Substitutions in a nanobody against a Bacteroidota carboxypeptidase regulatory-like domain-containing protein

Target sequence: MKRKLNISLVMLISIIGLSCSKSEVNTPQESLGSVKGKVLTSDGRPVAGAKIVISSVIWYNENNVVTTSADGTYQRKLAGPDNDAWYAYASIEKEYNGKKYRMDLHPESTEDFLPTKEITRNFTWKLTGEQVGRSTGIYGGLVTVGSEPGEFYDFTNVILTLTPQGPLIDGSKGSKLVIAVPASQRLEVPIGRYSVSAVYAVPGKNQKPMRVRLSNTGSYNTNAIVDFTPSTDYCKNCMTIDIKE

Starting nanobody, numbered sequentially along the chain: QVQLVESGGGSVQAGGSLRLSCAASGYTSSLGVMGWFRQAPGKEREGVAALRLKDLSTYYADSVKGRFTVSLDNAKNTVYLQMNSLKPEDTALYYCAAKRKREGGYYPHNQYDYWGQGTQVTVSA

In silico complex, binder last:
Amino acid sequence: MKRKLNISLVMLISIIGLSCSKSEVNTPQESLGSVKGKVLTSDGRPVAGAKIVISSVIWYNENNVVTTSADGTYQRKLAGPDNDAWYAYASIEKEYNGKKYRMDLHPESTEDFLPTKEITRNFTWKLTGEQVGRSTGIYGGLVTVGSEPGEFYDFTNVILTLTPQGPLIDGSKGSKLVIAVPASQRLEVPIGRYSVSAVYAVPGKNQKPMRVRLSNTGSYNTNAIVDFTPSTDYCKNCMTIDIKE
Amino acid sequence: QVQLVESGGGSVQAGGSLRLSCAASGYTSSLGVMGWFRQAPGKEREGVAALRLKDLSTYYADSVKGRFTVSLDNAKNTVYLQMNSLKPEDTALYYCAAKRKREGGYYPHNQYDYWGQGTQVTVSA
Repeated sequence: MKRKLNISLVMLISIIGLSCSKSEVNTPQESLGSVKGKVLTSDGRPVAGAKIVISSVIWYNENNVVTTSADGTYQRKLAGPDNDAWYAYASIEKEYNGKKYRMDLHPESTEDFLPTKEITRNFTWKLTGEQVGRSTGIYGGLVTVGSEPGEFYDFTNVILTLTPQGPLIDGSKGSKLVIAVPASQRLEVPIGRYSVSAVYAVPGKNQKPMRVRLSNTGSYNTNAIVDFTPSTDYCKNCMTIDIKE
Repeated sequence: QVQLVESGGGSVQAGGSLRLSCAASGYTSSLGVMGWFRQAPGKEREGVAALRLKDLSTYYADSVKGRFTVSLDNAKNTVYLQMNSLKPEDTALYYCAAKRKREGGYYPHNQYDYWGQGTQVTVSA
């Protein structure tokens, strides 16, 4: 990728800008600046191997790519056009419990920046929350609650318990989650391996245990150990849990 | 969706001028950048000039700075490329292209989403 516009004259010739009629000189290419930063987990641990992409807002296929080192840092000298605006985004690909997951990283800043300055852009590996700049994106995994075809429940009476089975995808311990299923039947959960159980809790009545399974698998049990599915035609980082009395 | 239609190409002697037009239709309020690209036979497509719709700032490839001017007529949703002091090396098929706005400042890919069919510019020595 080559972009060169360098005209350098002795400082006496300030009135002769870029349109100087002098013969072309072998002037040094004006260098673009650098982008540096750090990628950390939400609890402050370094994230190695994260992919950082620094892109021109204006020109296509103008990308500078770098990965974070073991200490979670990166630095990249920019190459490409010297337009007014660039931006940075980041992702990580992680093998976890025998499956490969791709996740977008949370940018500390989404602001464009001039490529001629040294700029810091930090990212966080968040496991929950709405993604910046995406109307439907989330950092966590999507859990959908369903039932057998032809069986009908008021899913707002379902309470799920999700108990981490080992560290979450970012290596954090995680917490036991006790969640009332919303009317949408969809909830965000940090990506991890979980033991899932459920109760049916009608207001004013005793709670009843339910059986669960990962959708379209095996038998219903009082609990199920489940993983998120990294990718399907219909979802990324998702699971569907069926409930049954 | 958005459609882009170029016009104004043609043949001219070196030193001459041409003005290209790119009319945009459809969901043009979704656009963030409009620009011009060119491709000569056997060469890679390259950026020529672009206009950022947020603030109307303009951008030019080094090879055309001072000679080409990009502008917008908001009322007509039309972007122009005024090409002056044309050189034989400006001979190419010129494309209008547009990028969608970034959602909240995040843009997951660096590509122009919409392209016109191209209009030929030929500059004779």

All structures and effects on binding described here are computed estimates, not laboratory measurements.

1. What does p.Tyr106Gly do in CDR3 of the starting nanobody? Prediction: Binding is expected to be weaker. Glycine removes an aromatic ring and loosens the backbone, but neither design has a reliably modelled position on the target, so no particular contact can be blamed. The starting design remains the parent, the best design so far, on which the next mutant is built.

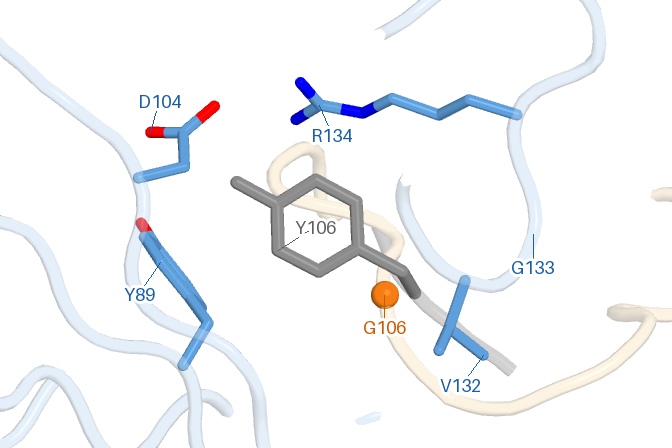
The p.Tyr106Gly site near target Tyr89, Asp104, Val132 and Arg134, with the old side chain gray, the new one orange and target residues blue. In every panel, a dashed line is a polar contact in that particular model; the discussion ignores those that don't recur across predictions.

2. How does p.Arg52Lys, in CDR2, affect the nanobody? Prediction: Predicted binding is reduced. Lysine keeps the positive charge while replacing the broad guanidinium group with a compact amine. The binding mode stays uncertain, so contacts offer no explanation, and the parent is retained.

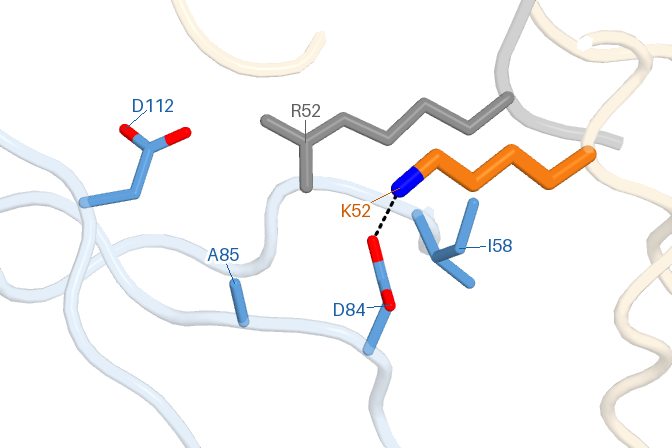
The p.Arg52Lys site with target Ile58, Asp84, Ala85 and Asp112.

3. What about p.Arg52Met at the same position? Prediction: This substitution is predicted to impair binding. Methionine is long and flexible like arginine, but uncharged. Again there is no dependable model of the complex to interpret, and removing the charge in this way is not enough to produce one. Arg52 stays.

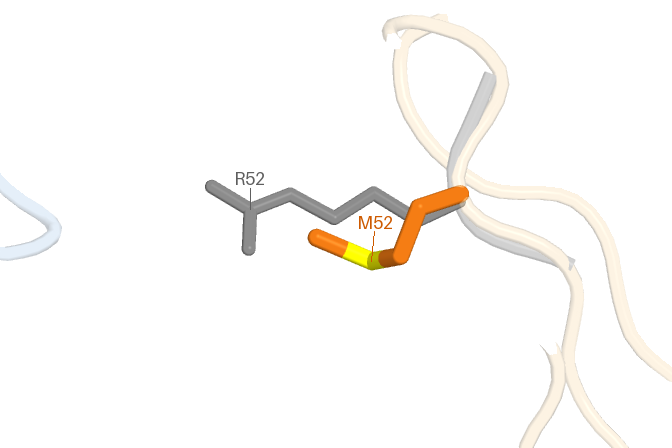
The p.Arg52Met site, with the parent laid onto the mutant's pose and no target residue close enough to draw.

4. What is the effect of p.Arg102Gly in CDR3? Prediction: Predicted binding is weaker. The loop gives up a long, positively charged side chain and gains flexibility. With the nanobody's placement still unresolved, it is unclear which matters, and the substitution is dropped.

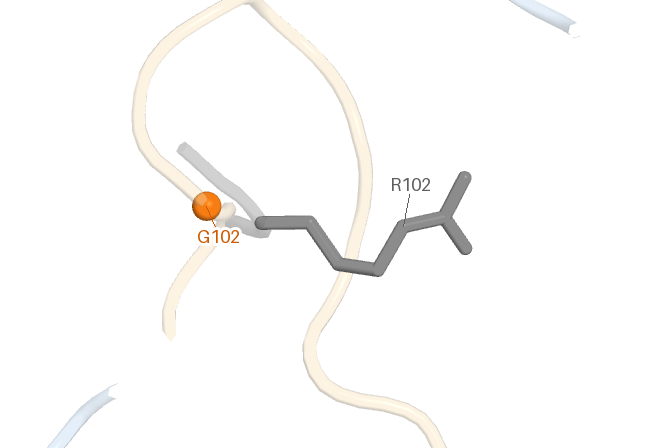
The p.Arg102Gly site, with the parent laid onto the mutant's pose and no target residue near enough to show.

5. What happens when p.Arg52Tyr and p.Tyr59Phe in CDR2 are combined with p.Tyr106Met in CDR3? Prediction: Predicted binding is improved, and a well-defined complex emerges. The nanobody's Tyr52 rests against target Val57 and Ile58 and hydrogen bonds to target Asp112. Its Phe59 lies against target Ile58, Trp59, Asn83 and Asp84, while Met106 meets target Asp104, Leu105, Pro107, Gln131, Val132 and Tyr139. Aromatic rings plausibly suit the hydrophobic target loop around Ile58, and tyrosine also offers a hydroxyl to the nearby carboxylate. No single substitution can be given the credit, and all three pass into the new parent.

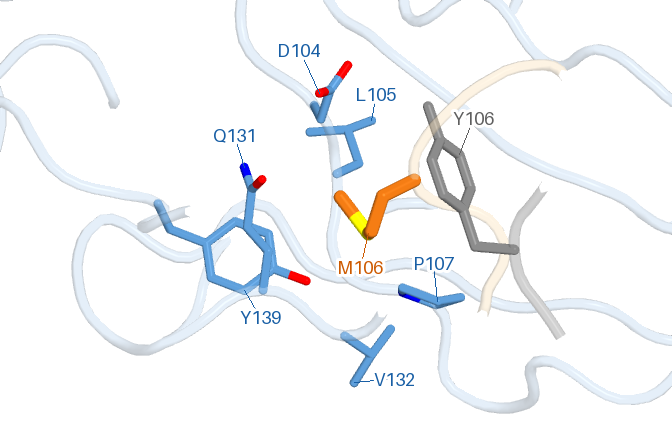
The p.Tyr106Met site with target Asp104, Leu105, Pro107, Gln131, Val132 and Tyr139, the parent laid onto the mutant's pose.

6. How does the nanobody respond to p.Tyr52Ile with p.Phe59Asn? Prediction: Predicted binding is much weaker, and the model no longer settles on a binding mode. Isoleucine cannot make the hydrogen bond from Tyr52 to target Asp112, and asparagine is smaller and more polar than the ring that covered target Ile58 and Trp59. The CDR2 rings probably help anchor the complex, though this mutant cannot separate their contributions. The parent keeps both.

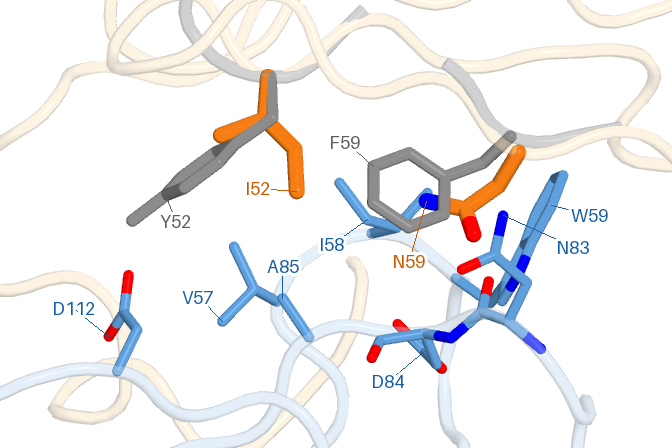
The p.Tyr52Ile and p.Phe59Asn sites with target Val57, Ile58, Trp59, Asp84 and Asp112, the mutant laid onto the parent's pose.

7. What follows from p.Met106Ile and p.Gln111Pro, both in CDR3? Prediction: The pair is predicted to improve binding. Ile106 keeps methionine's contacts with target Asp104, Pro107, Gln131 and Tyr139 but loses those with Leu105 and Val132. Neither glutamine nor proline at nanobody position 111 touches the target consistently. Nearby, a backbone hydrogen bond to target Tyr87 passes from the nanobody's His109 to its Pro108. The contacts do not clearly explain the gain; a branched side chain and a proline may restrict the loop to a useful shape. Both substitutions are carried forward.

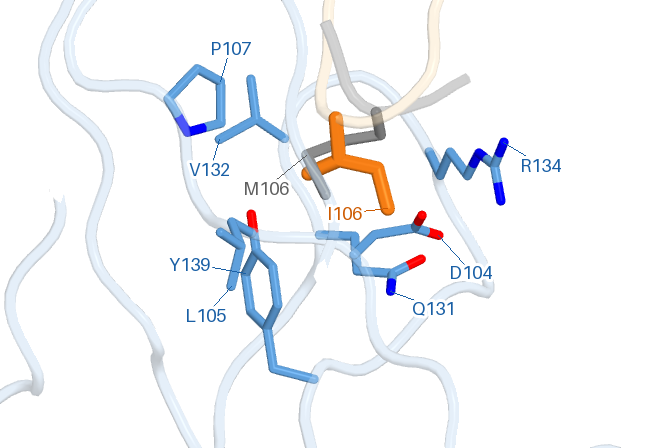
The p.Met106Ile site with target Asp104, Leu105, Pro107, Gln131, Val132 and Tyr139.

8. What if p.Tyr52Arg, p.Phe59Tyr and p.Ile106Tyr are made together? Prediction: Predicted binding is greatly reduced. These substitutions restore the starting residues and leave only Pro111 changed. The CDR2 contacts around target Ile58 and those of Ile106 around target Pro107 give way to an uncertain placement. Pro111 alone therefore appears unable to hold the complex together, and the parent stands.

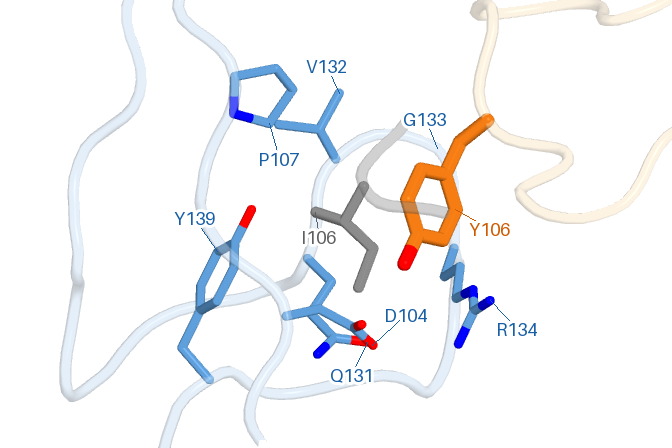
The p.Ile106Tyr site with target Asp104, Pro107, Gln131, Val132 and Tyr139, the mutant laid onto the parent's pose.

9. How does p.Arg102Lys in CDR3 fare? Prediction: Predicted binding is stronger. Like arginine, lysine lies against target Tyr87, hydrogen bonds to the backbone of target Thr110 and forms a salt bridge with target Asp112. The difference is a shift of the whole nanobody. Its Tyr52 now presses on target Ala85 and Asp112, and its Phe59 gains target Ala85 while leaving Asn83. Nanobody Val33 loosens from target Ile58, and Lys99 loses a hydrogen bond to the target Val57 backbone. Lysine's smaller tip may allow a better fit while preserving the charge pairing. This mutant becomes the parent.

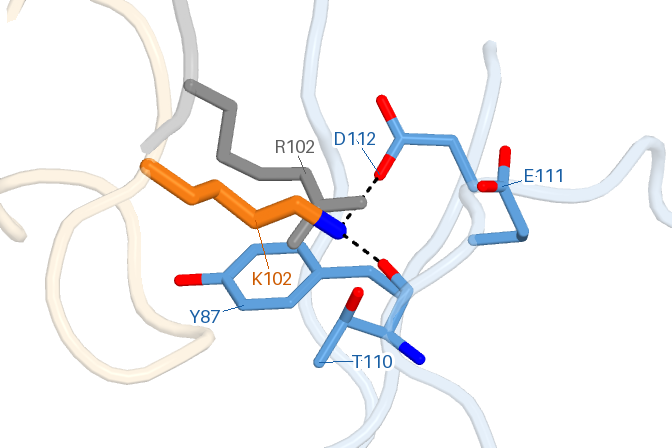
The p.Arg102Lys site with target Tyr87, Thr110, Glu111 and Asp112.

10. With Lys102 in place, what do p.Tyr52Arg, p.Phe59Tyr and p.Ile106Tyr do? Prediction: They are predicted to impair binding severely. This time a complex is modelled, in a shifted position. Arg52 only grazes target Ala85 and Asp112, without tyrosine's hydrogen bond. Tyr59 keeps target Ile58 and Asp84 and gains Asn83, but loses Ala85 and Leu114. Tyr106 retains target Tyr89, which Ile106 touches in the current parent, and adds Pro107, Val132 and Arg134.

Elsewhere, the nanobody's Val33 and Lys99 regain their contacts with target Ile58 and Val57. However, its Lys102 packing and Tyr107 backbone hydrogen bond with target Tyr87 disappear, as does the backbone hydrogen bond between nanobody Gly104 and target Val132. The new contacts apparently cannot make up for those losses, and none of the substitutions is kept.

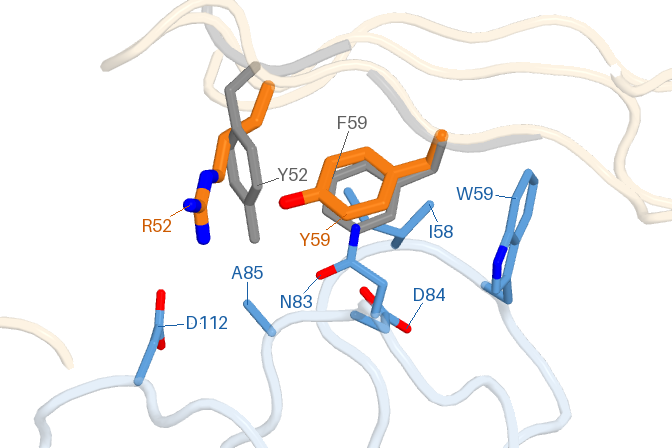
The p.Tyr52Arg and p.Phe59Tyr sites with target Ile58, Asn83, Asp84, Ala85 and Asp112, the parent laid onto the mutant's pose.

11. What does p.Tyr52Lys do on its own? Prediction: Predicted binding is far weaker. Lysine touches target Ile58 and forms a salt bridge with target Asp84, but gives up tyrosine's packing on Ala85 and Asp112 and its hydrogen bond to Asp112. As the nanobody shifts, its Phe59 trades target Leu114 for Asn83, its Lys99 swaps packing on target Val57 for a backbone hydrogen bond, and its Lys102 comes off target Tyr87. This single substitution suggests that a ring bearing a hydroxyl suits the site better than a flexible positive charge, even with acidic partners close by. Tyr52 is retained.

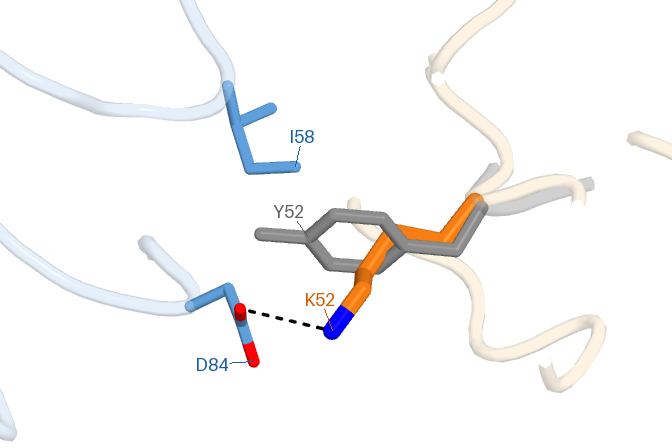
The p.Tyr52Lys site with target Ile58 and Asp84, the parent laid onto the mutant's pose.

12. What comes of pairing p.Ala50Asp in CDR2 with p.Tyr107Ser in CDR3? Prediction: Predicted binding is sharply reduced, and the nanobody docks differently. Its Ala50 sits against target Ile58, whereas Asp50 finds no lasting partner. Its Tyr107 packs against target Val57, Tyr87 and Asp112, hydrogen bonding to Asp112 and, through its backbone, to Tyr87. Ser107 instead hydrogen bonds to target Asp104. Placing a charge beside a hydrophobic residue and removing a well-connected ring are both plausible causes. The parent is unchanged.

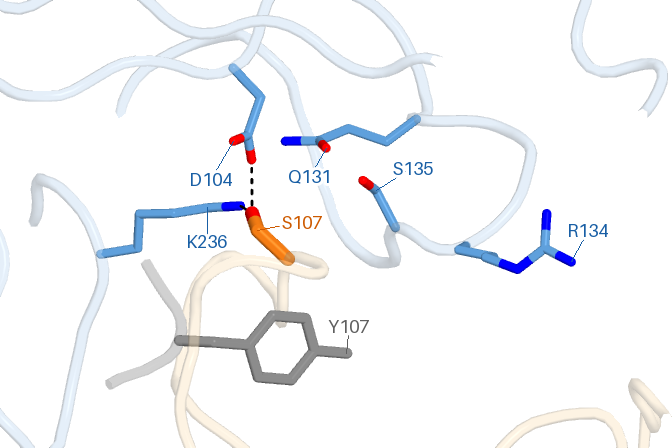
The p.Tyr107Ser site with target Asp104, Gln131, Arg134, Ser135 and Lys236, the parent laid onto the mutant's pose.

13. What is the effect of p.Val33Ile in CDR1? Prediction: The substitution is predicted to improve binding. Valine only just reaches target Ile58, while isoleucine, larger by one carbon, packs against it. The extra carbon probably closes a small gap at this hydrophobic contact without changing its chemistry. Ile33 joins the parent.

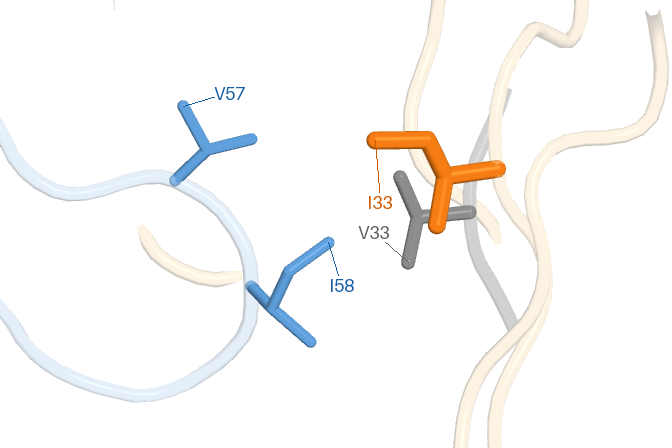
The p.Val33Ile site with target Val57 and Ile58.

14. What do p.Lys99His, p.Lys102Arg and p.Tyr112Asp do together in CDR3? Prediction: Predicted binding is much reduced, with no reliable placement on the target. In the parent, Lys99 merely brushes target Val57, Lys102 engages target Tyr87, Thr110 and Asp112, and Tyr112 both packs on target Ile58 and hydrogen bonds to its backbone. Aspartate would replace that ring with a short, charged group and may be the most disruptive change, since Arg102 was compatible with a defined complex earlier. The effects cannot be separated, and all three substitutions are discarded.

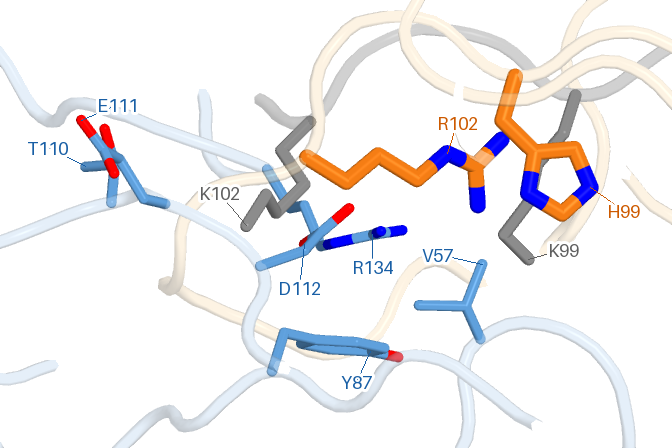
The p.Lys99His and p.Lys102Arg sites with target Val57, Tyr87, Thr110, Glu111, Asp112 and Arg134.

The best design overall is mutant 13, which carries p.Val33Ile, p.Arg52Tyr, p.Tyr59Phe, p.Arg102Lys, p.Tyr106Ile and p.Gln111Pro. Its predicted binding is far stronger than that of the starting nanobody, and its interface is modelled with confidence.

Final sequence: QVQLVESGGGSVQAGGSLRLSCAASGYTSSLGIMGWFRQAPGKEREGVAALYLKDLSTFYADSVKGRFTVSLDNAKNTVYLQMNSLKPEDTALYYCAAKRKKEGGIYPHNPYDYWGQGTQVTVSA

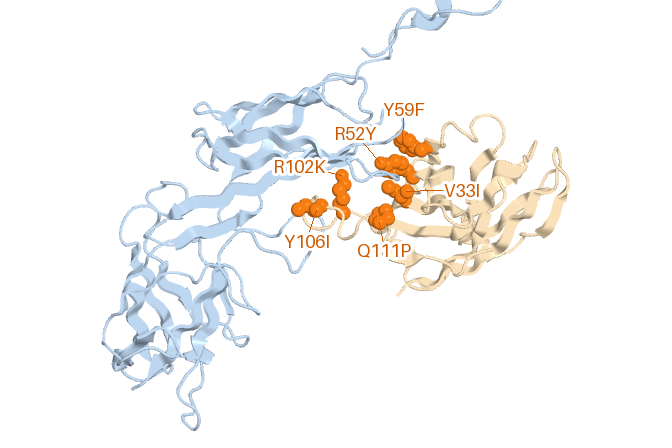
The whole final complex, with the target pale blue, the nanobody pale orange and the side chains that differ from the start as orange spheres.

What does this target want from a binder? The predictions favor hydrophobic and aromatic side chains around target Ile58, supplied by the nanobody's Ile33, Tyr52, Phe59 and Tyr112. At target Asp112 they favor hydrogen bonds from nanobody Tyr52 and Tyr107 and a salt bridge from position 102, where lysine does better than arginine. Lys102 and Tyr107 also lie against target Tyr87, and Ile106 covers neighboring target Tyr89. The nanobody's Lys54 pairs with target Glu111, its Glu103 rests on target Arg134, and its Gly104 backbone bonds to target Val132, though none of these three positions was varied.

The predictions argue against a positive charge in place of Tyr52. Less directly, because the substitutions came in groups, they disfavor small polar residues at nanobody positions 59 and 107 and aspartate at 50 or 112, beside target Ile58. The support for Phe59, Ile106 and Pro111 likewise comes from combinations, whereas Ile33, Tyr52 and Lys102 each prevail in a single-substitution comparison.